Engineer: The target is a bacterial DUF3850 domain-containing protein, and the binder is a 67-residue minibinder.

Target sequence: MGKIRELAEKVGKWLDSWLFFGIAEEEDAKTHYIKCEKEFYQDVEEGYKPFEVRKNDRDYRAGDDIVLREYDKDLGVLTGREQRVNIIYFLDKYPGIEPGYCILGIEPY

Starting design: GLEGFSDEELIRLVAALGQAEREGLERFAKANAGDRNAIARAKHRFRRIIRALKRFLKEIVERDDAQ

Folding the sequences together gives this model.
Amino acid sequence: MGKIRELAEKVGKWLDSWLFFGIAEEEDAKTHYIKCEKEFYQDVEEGYKPFEVRKNDRDYRAGDDIVLREYDKDLGVLTGREQRVNIIYFLDKYPGIEPGYCILGIEPY
Amino acid sequence: GLEGFSDEELIRLVAALGQAEREGLERFAKANAGDRNAIARAKHRFRRIIRALKRFLKEIVERDDAQ
């Protein structure tokens, strides 16, 4: 009983050490906290909107995370809901993309 | 499938699978140095696999505790 739990906990902690440090860690990844209007927030959460289009005023990079904070623009308040996504694709210099803007491919954390 | 494995053996298999995925990611990152999008996707996939392995560990413990 305790032997299985102890072994599983040891292996689990060892695996945890890889989630945030170590393997292929070559640059400091950033977490960006940004507002997301309710309609888009819901679409991201449901998987219908696997991307973000943003002015690149935050130095977004592939490998960074985003915490989307749900924002109600009509009430002018954050609702308290948040979701974390990973940037798995970054594109900013391409025909049709306005200078200073970028497209961020995102997946659930 | 897994009927011939004790819980201890299953946990050790999880560790072996995790290590193999780590080594694969390290090789991929070296082969694709400078391709930030490719590396970001590979790291994301790796982290999801590690989380799945941790869930499997939790299920083993819960099954063992239920006995």

How does it sit?

Analyst: Every structure and outcome here is a computed prediction about the interface, not a measurement. The binder lays two helices against the target. On the first, Ile11, Ala15, Gln19 and Arg22 follow the target's helical stretch from Leu7 to Trp18. On the second, Asn37 and His44 meet the target's strand around Ile88, Ile50 rests on target Leu15, Trp18 and Leu19, and Lys54 and Asp65 form salt bridges with target Asp16 and Arg5.

Engineer: What do E59L and E62A do on the second helix?

Analyst: The calculation is indifferent to them. Neither position holds a steady contact with the target before or after, which may be why. The starting design remains the running best.

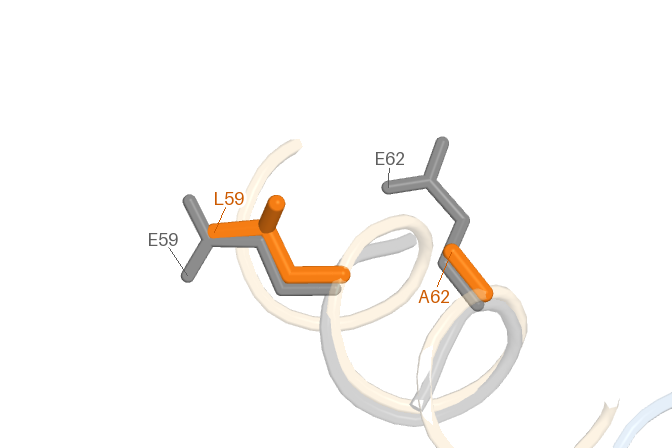
E59L and E62A, with old side chains gray and new ones orange; target residues, blue in close-ups, are too distant to appear here. In every panel, a dashed line is a polar contact in that particular model; the description keeps to bonds found in a majority of the models.

Engineer: And D7K, I11P and R22A, all on the first helix?

Analyst: That variant is predicted to destabilize the complex. Lys7 still meets target Ile4, but Pro11 keeps only Leu7 of isoleucine's target partners, Leu7, Ala8 and Val11. Ala22 retains target Trp18 and loses Ile23. Thinner packing is a plausible cause, as is proline's strain on a helix.

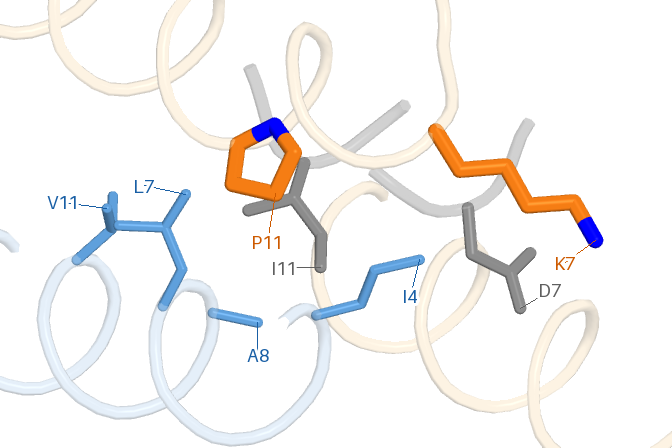
I11P and D7K beside target Ile4, Leu7, Ala8 and Val11.

Engineer: How about K43D with R51Y?

Analyst: Predicted stability is about the same. Asp43 gives up lysine's hydrogen bond to the backbone of target Ala24 and rests against Ile23 instead. Tyr51 keeps target Tyr109 and adds Leu19. Gains and losses may cancel, and neither change is kept.

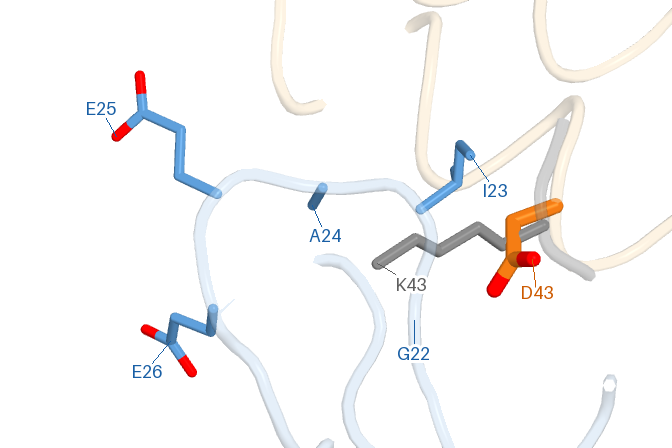
K43D near the target's stretch from Gly22 to Glu26.

Engineer: What happens with I11N and E26A?

Analyst: The calculation strongly disfavors them, and finds no reliable placement for the binder. Ile11 otherwise lies on target Leu7, Ala8 and Val11, a nonpolar patch that would offer asparagine's amide few hydrogen bonds. That is only an inference, since binder Glu26, which touches target Ile23, changes too.

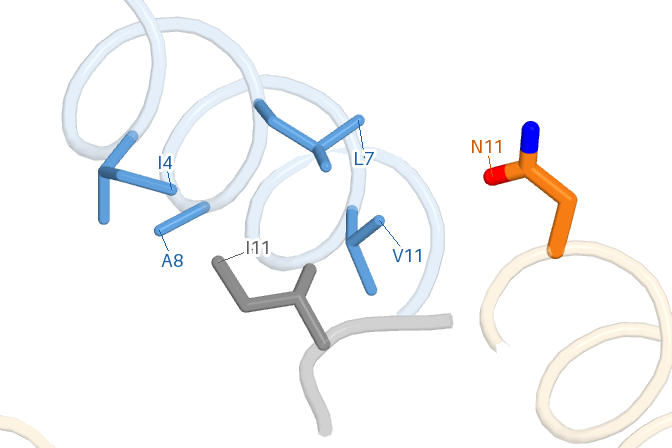
I11N, laid onto the earlier pose, with target Ile4, Leu7, Ala8 and Val11.

Engineer: Suppose those positions take I11M and E26F.

Analyst: This pair is neither favored nor disfavored. Met11 stays on target Leu7 and Ala8, trading Val11 for Ile4, while Phe26 switches from target Ile23 to Phe21. Flexible, nonpolar methionine seems acceptable on this patch, but the starting design stays.

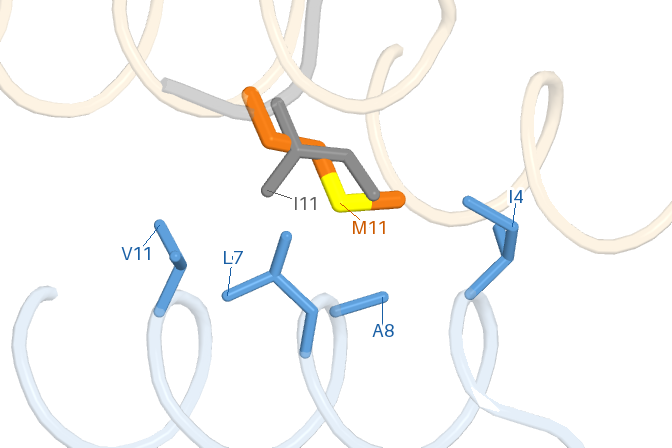
I11M against target Ile4, Leu7, Ala8 and Val11.

Engineer: What about I11V, R22K and K43S?

Analyst: They leave predicted stability essentially unchanged and are not adopted. The binder's Val11, branched like isoleucine but smaller, preserves the contacts with target Leu7, Ala8 and Val11. Lys22 holds target Trp18 but loses Ile23, and Ser43 hydrogen-bonds to target Glu26 instead of Ala24.

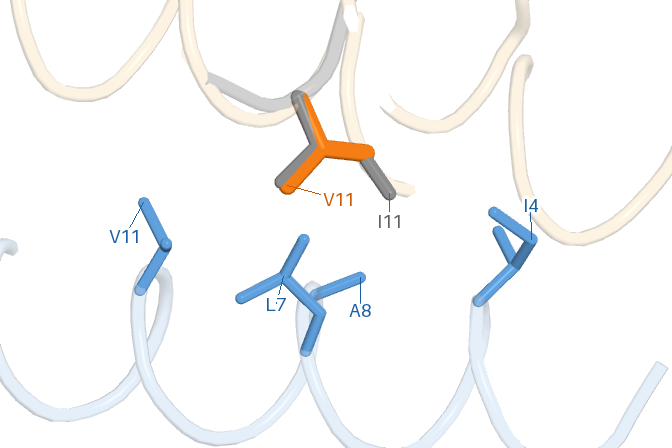
I11V among target Ile4, Leu7, Ala8 and Val11.

Engineer: And I11L, N37L and R41E?

Analyst: These are predicted to destabilize the complex severely, leaving its arrangement uncertain. Leucine keeps position 11 nonpolar, though with a different shape. The other changes replace Asn37, which hydrogen-bonds to the backbone of target Phe90, and reverse the charge of Arg41, beside target Ile88. Any of them could be responsible.

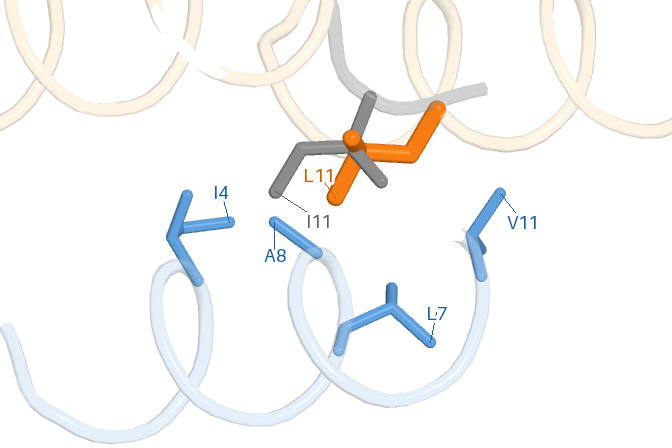
I11L shown with target Ile4, Leu7, Ala8 and Val11.

Engineer: How do G18E, R22K and R51W fare?

Analyst: They are disfavored, and the binder shifts. Its Gly18 originally grazes target Leu15 and Trp18, so glutamate may lack room there. None of the new side chains makes steady contact: position 22 loses target Trp18 and Ile23, and position 51 loses Tyr109. Binder Ile11 also leaves target Leu7.

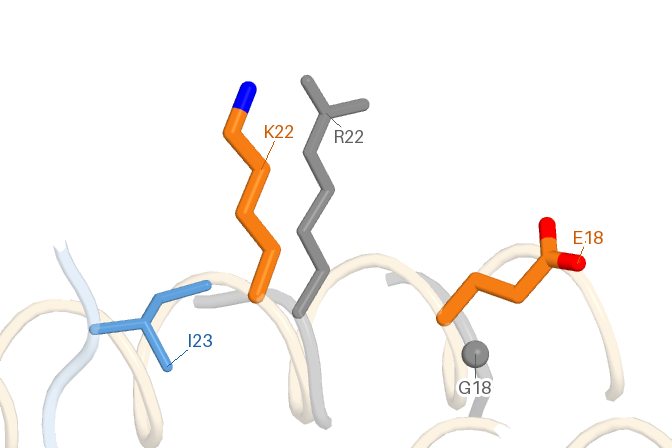
R22K and G18E near target Ile23, with the old binder laid onto the new pose.

Engineer: What comes of E26K, R47K and R51I?

Analyst: They are predicted to stabilize the complex, and this variant becomes the running best. Lys47 keeps arginine's contact with target Leu19 and adds packing and a hydrogen bond to Tyr109. Nonpolar Ile51 stays on that tyrosine, and binder His44 now joins it, while Lys26 only brushes target Ile23. A closer fit around target Tyr109 may explain the gain, though no change is isolated.

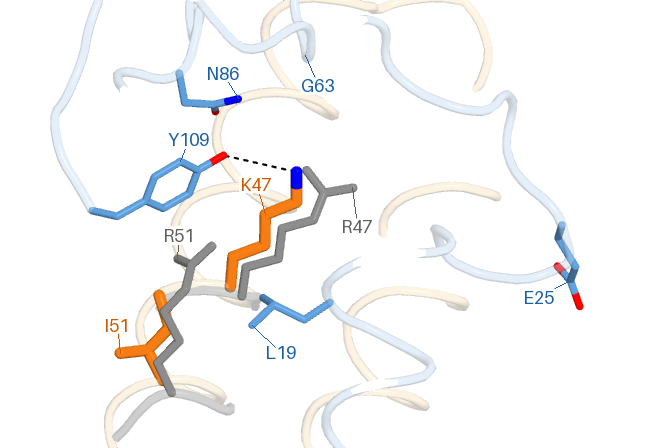
R47K and R51I with target Leu19, Glu25, Gly63, Asn86 and Tyr109.

Engineer: From there, what do I11Y and K47P do?

Analyst: The calculation disfavors them heavily and gives no dependable pose. Tyrosine may be too bulky for isoleucine's place on target Leu7, Ala8 and Val11. Proline could distort the second helix, and its side chain cannot supply Lys47's hydrogen bond to target Tyr109.

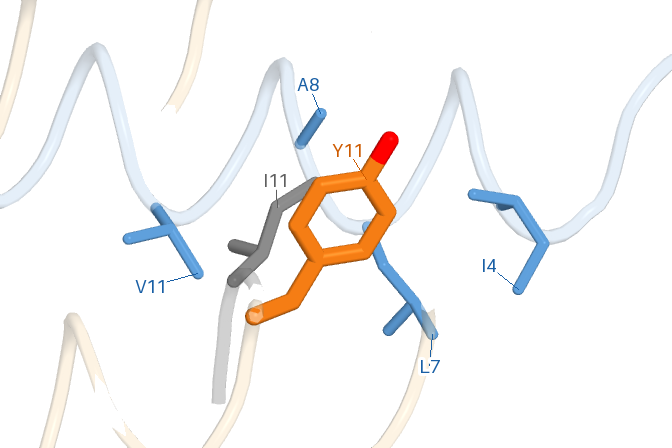
I11Y next to target Ile4, Leu7, Ala8 and Val11.

Engineer: And D7S, K43S and K58P?

Analyst: This combination is favored and becomes the running best. Ser7 touches target Ile4 as aspartate does, and binder Ile11 now reaches it too. Ser43 gives up lysine's salt bridge with target Glu26 and only skims Ala24, while position 58 has no steady contact either way. The contacts do not clearly explain the improvement.

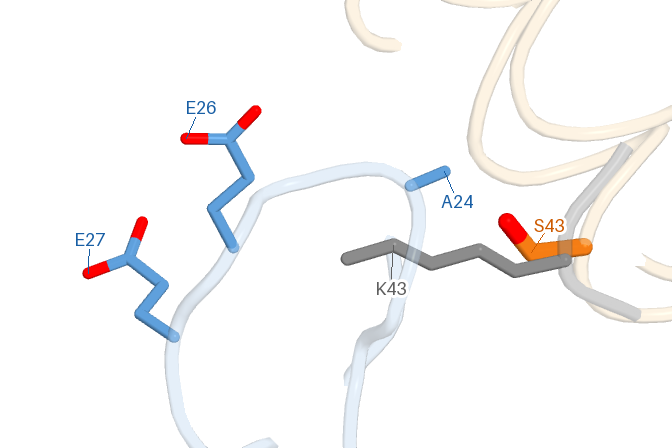
K43S near target Ala24, Glu26 and Glu27.

Engineer: What about R22K, F46Y and K47E?

Analyst: A large destabilization is predicted, with no trustworthy placement. In the running best, Arg22 and Phe46 lean on target Trp18, and Lys47 on Leu19 and Tyr109. Lysine at 22 appears in an earlier neutral variant, so suspicion falls more on the added hydroxyl at 46 or the reversed charge at 47.

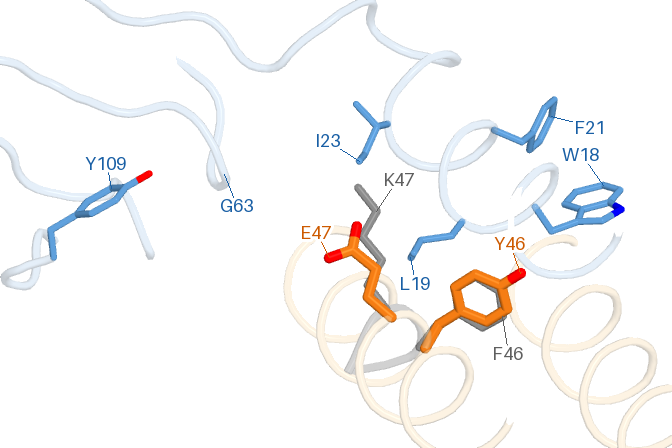
K47E and F46Y with target Trp18, Leu19, Phe21, Ile23, Gly63 and Tyr109.

Engineer: How does R22W with N37Y turn out?

Analyst: It is strongly disfavored. Yet Trp22 keeps target Trp18 and adds Ile23, and Tyr37 keeps target Tyr89 and the hydrogen bond to Phe90's backbone while adding Ala62. Binder Ala40 does lose target Ile88, so the larger rings may disturb the fit, but the contacts hardly account for so large a drop.

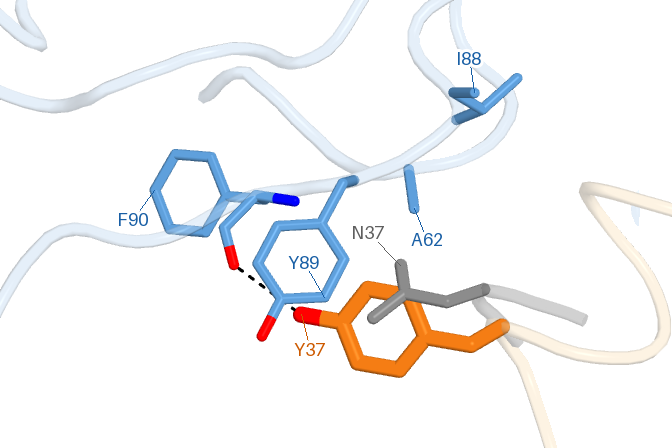
N37Y beside target Ala62, Ile88, Tyr89 and Phe90.

Engineer: And R36K, R41K and R48F?

Analyst: They are predicted to destabilize the complex greatly. Lys36 exchanges arginine's salt bridge with target Glu27 for one with Asp59, and its backbone partner moves from target Ala62 to Tyr60. Lys41 loses a faint contact with target Ile88, and Phe48 leaves Tyr109. Binder His44 also loses its packing on target Asn86, Ile88 and Glu107, suggesting that the helix sits less well on the strands.

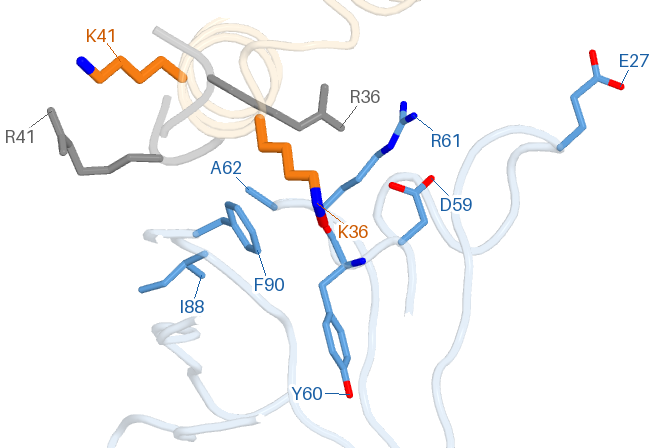
R36K and R41K with target Glu27, Asp59 through Ala62, Ile88 and Phe90.

Engineer: What do I11R and N37K give?

Analyst: The calculation disfavors them sharply and cannot place the binder with confidence. Arginine would bring a charge onto the nonpolar patch around target Leu7, and lysine replaces the compact amide beside target Tyr89 and Phe90. Every variant replacing Asn37 so far fares badly, though always alongside other changes.

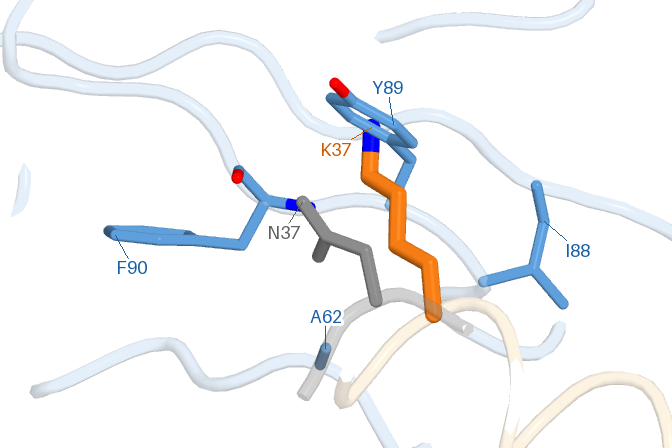
N37K, laid onto the earlier pose, with target Ala62, Ile88, Tyr89 and Phe90.

Engineer: How about I11G, I39Y and H44M?

Analyst: The predicted complex is far less stable, and its pose is unresolved. Glycine removes the side chain covering the patch around target Leu7, and tyrosine adds bulk where Ile39 just grazes target Ala24. Methionine replaces His44, which nestles among target Asn86, Ile88, Glu107 and Tyr109 and hydrogen-bonds to Pro108's backbone. Each could contribute.

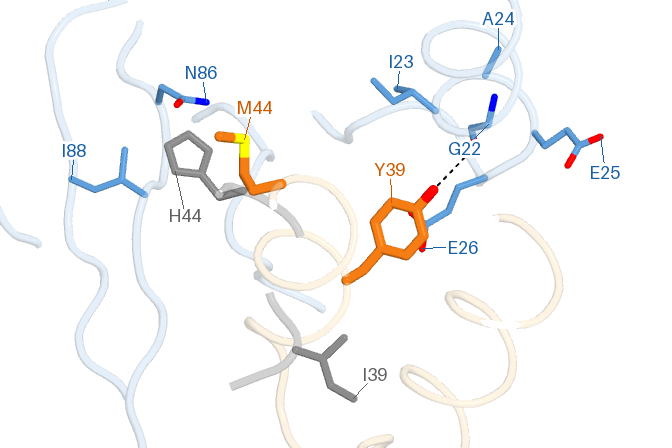
H44M and I39Y with target Gly22 through Glu26, Asn86 and Ile88.

Engineer: What happens with I11V and R27A?

Analyst: The calculation favors them, making this the running best. The new valine drops target Ile4 but keeps Leu7, Ala8 and Val11, and binder Leu57 gains target Ala8. Position 27 has no steady contact before or after. The smaller valine may let the helices settle closer, but it also appears in a neutral variant, so it cannot take sole credit.

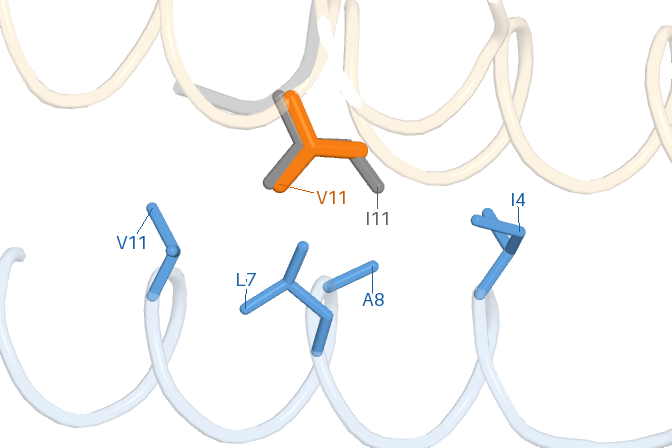
I11V facing target Ile4, Leu7, Ala8 and Val11.

Engineer: And E8R, R12L and D64N?

Analyst: Predicted stability holds about level, so they are not kept. Position 8 still only brushes target Ile4 and Leu7, Leu12 meets target Leu7 as arginine does, and Asn64 takes over aspartate's contact with target Ile4. These positions seem tolerant.

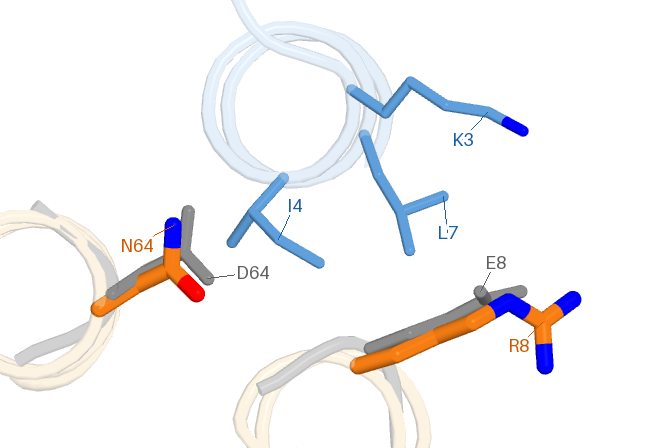
E8R and D64N near target Lys3, Ile4 and Leu7.

Engineer: Which design is best overall?

Analyst: The one carrying D7S, I11V, E26K, R27A, K43S, R47K, R51I and K58P. The calculation favors it far above the start and is confident of its interface.

Final design: GLEGFSSEELVRLVAALGQAEREGLKAFAKANAGDRNAIARASHRFKRIIIALKRFLPEIVERDDAQ

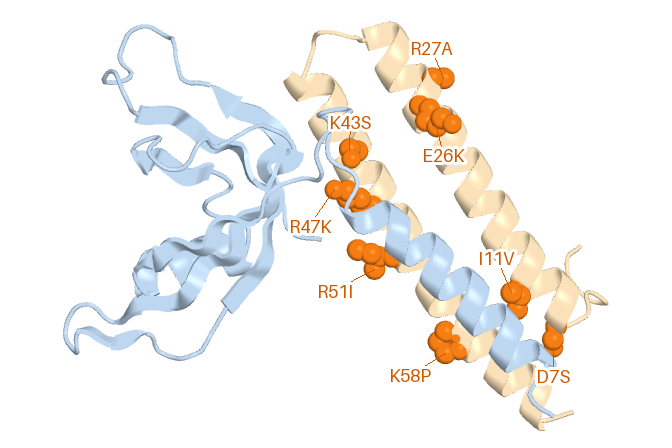
The whole final complex, target pale blue and binder pale orange, with side chains that differ from the start as orange spheres.

Engineer: So what does this target want from a binder?

Analyst: Along the target's helices, the predictions favor nonpolar cover: valine or isoleucine at binder position 11 against target Leu7, Ala8 and Val11, with Phe46, Ile50 and Leu57 continuing the surface. Binder Lys54 and Asp65 complement target Asp16 and Arg5, though neither is varied.

Around the target's strands and Tyr109, they favor keeping the binder's hydrogen-bonding Asn37 and His44, along with Arg36 and Arg48, and pairing Lys47 with nonpolar Ile51.

They disfavor variants with polar, charged or aromatic side chains, glycine or proline at binder position 11, glutamate at 18, replacements of Asn37, and proline or glutamate at 47. Since the changes all come in groups, these preferences are inferences from combinations.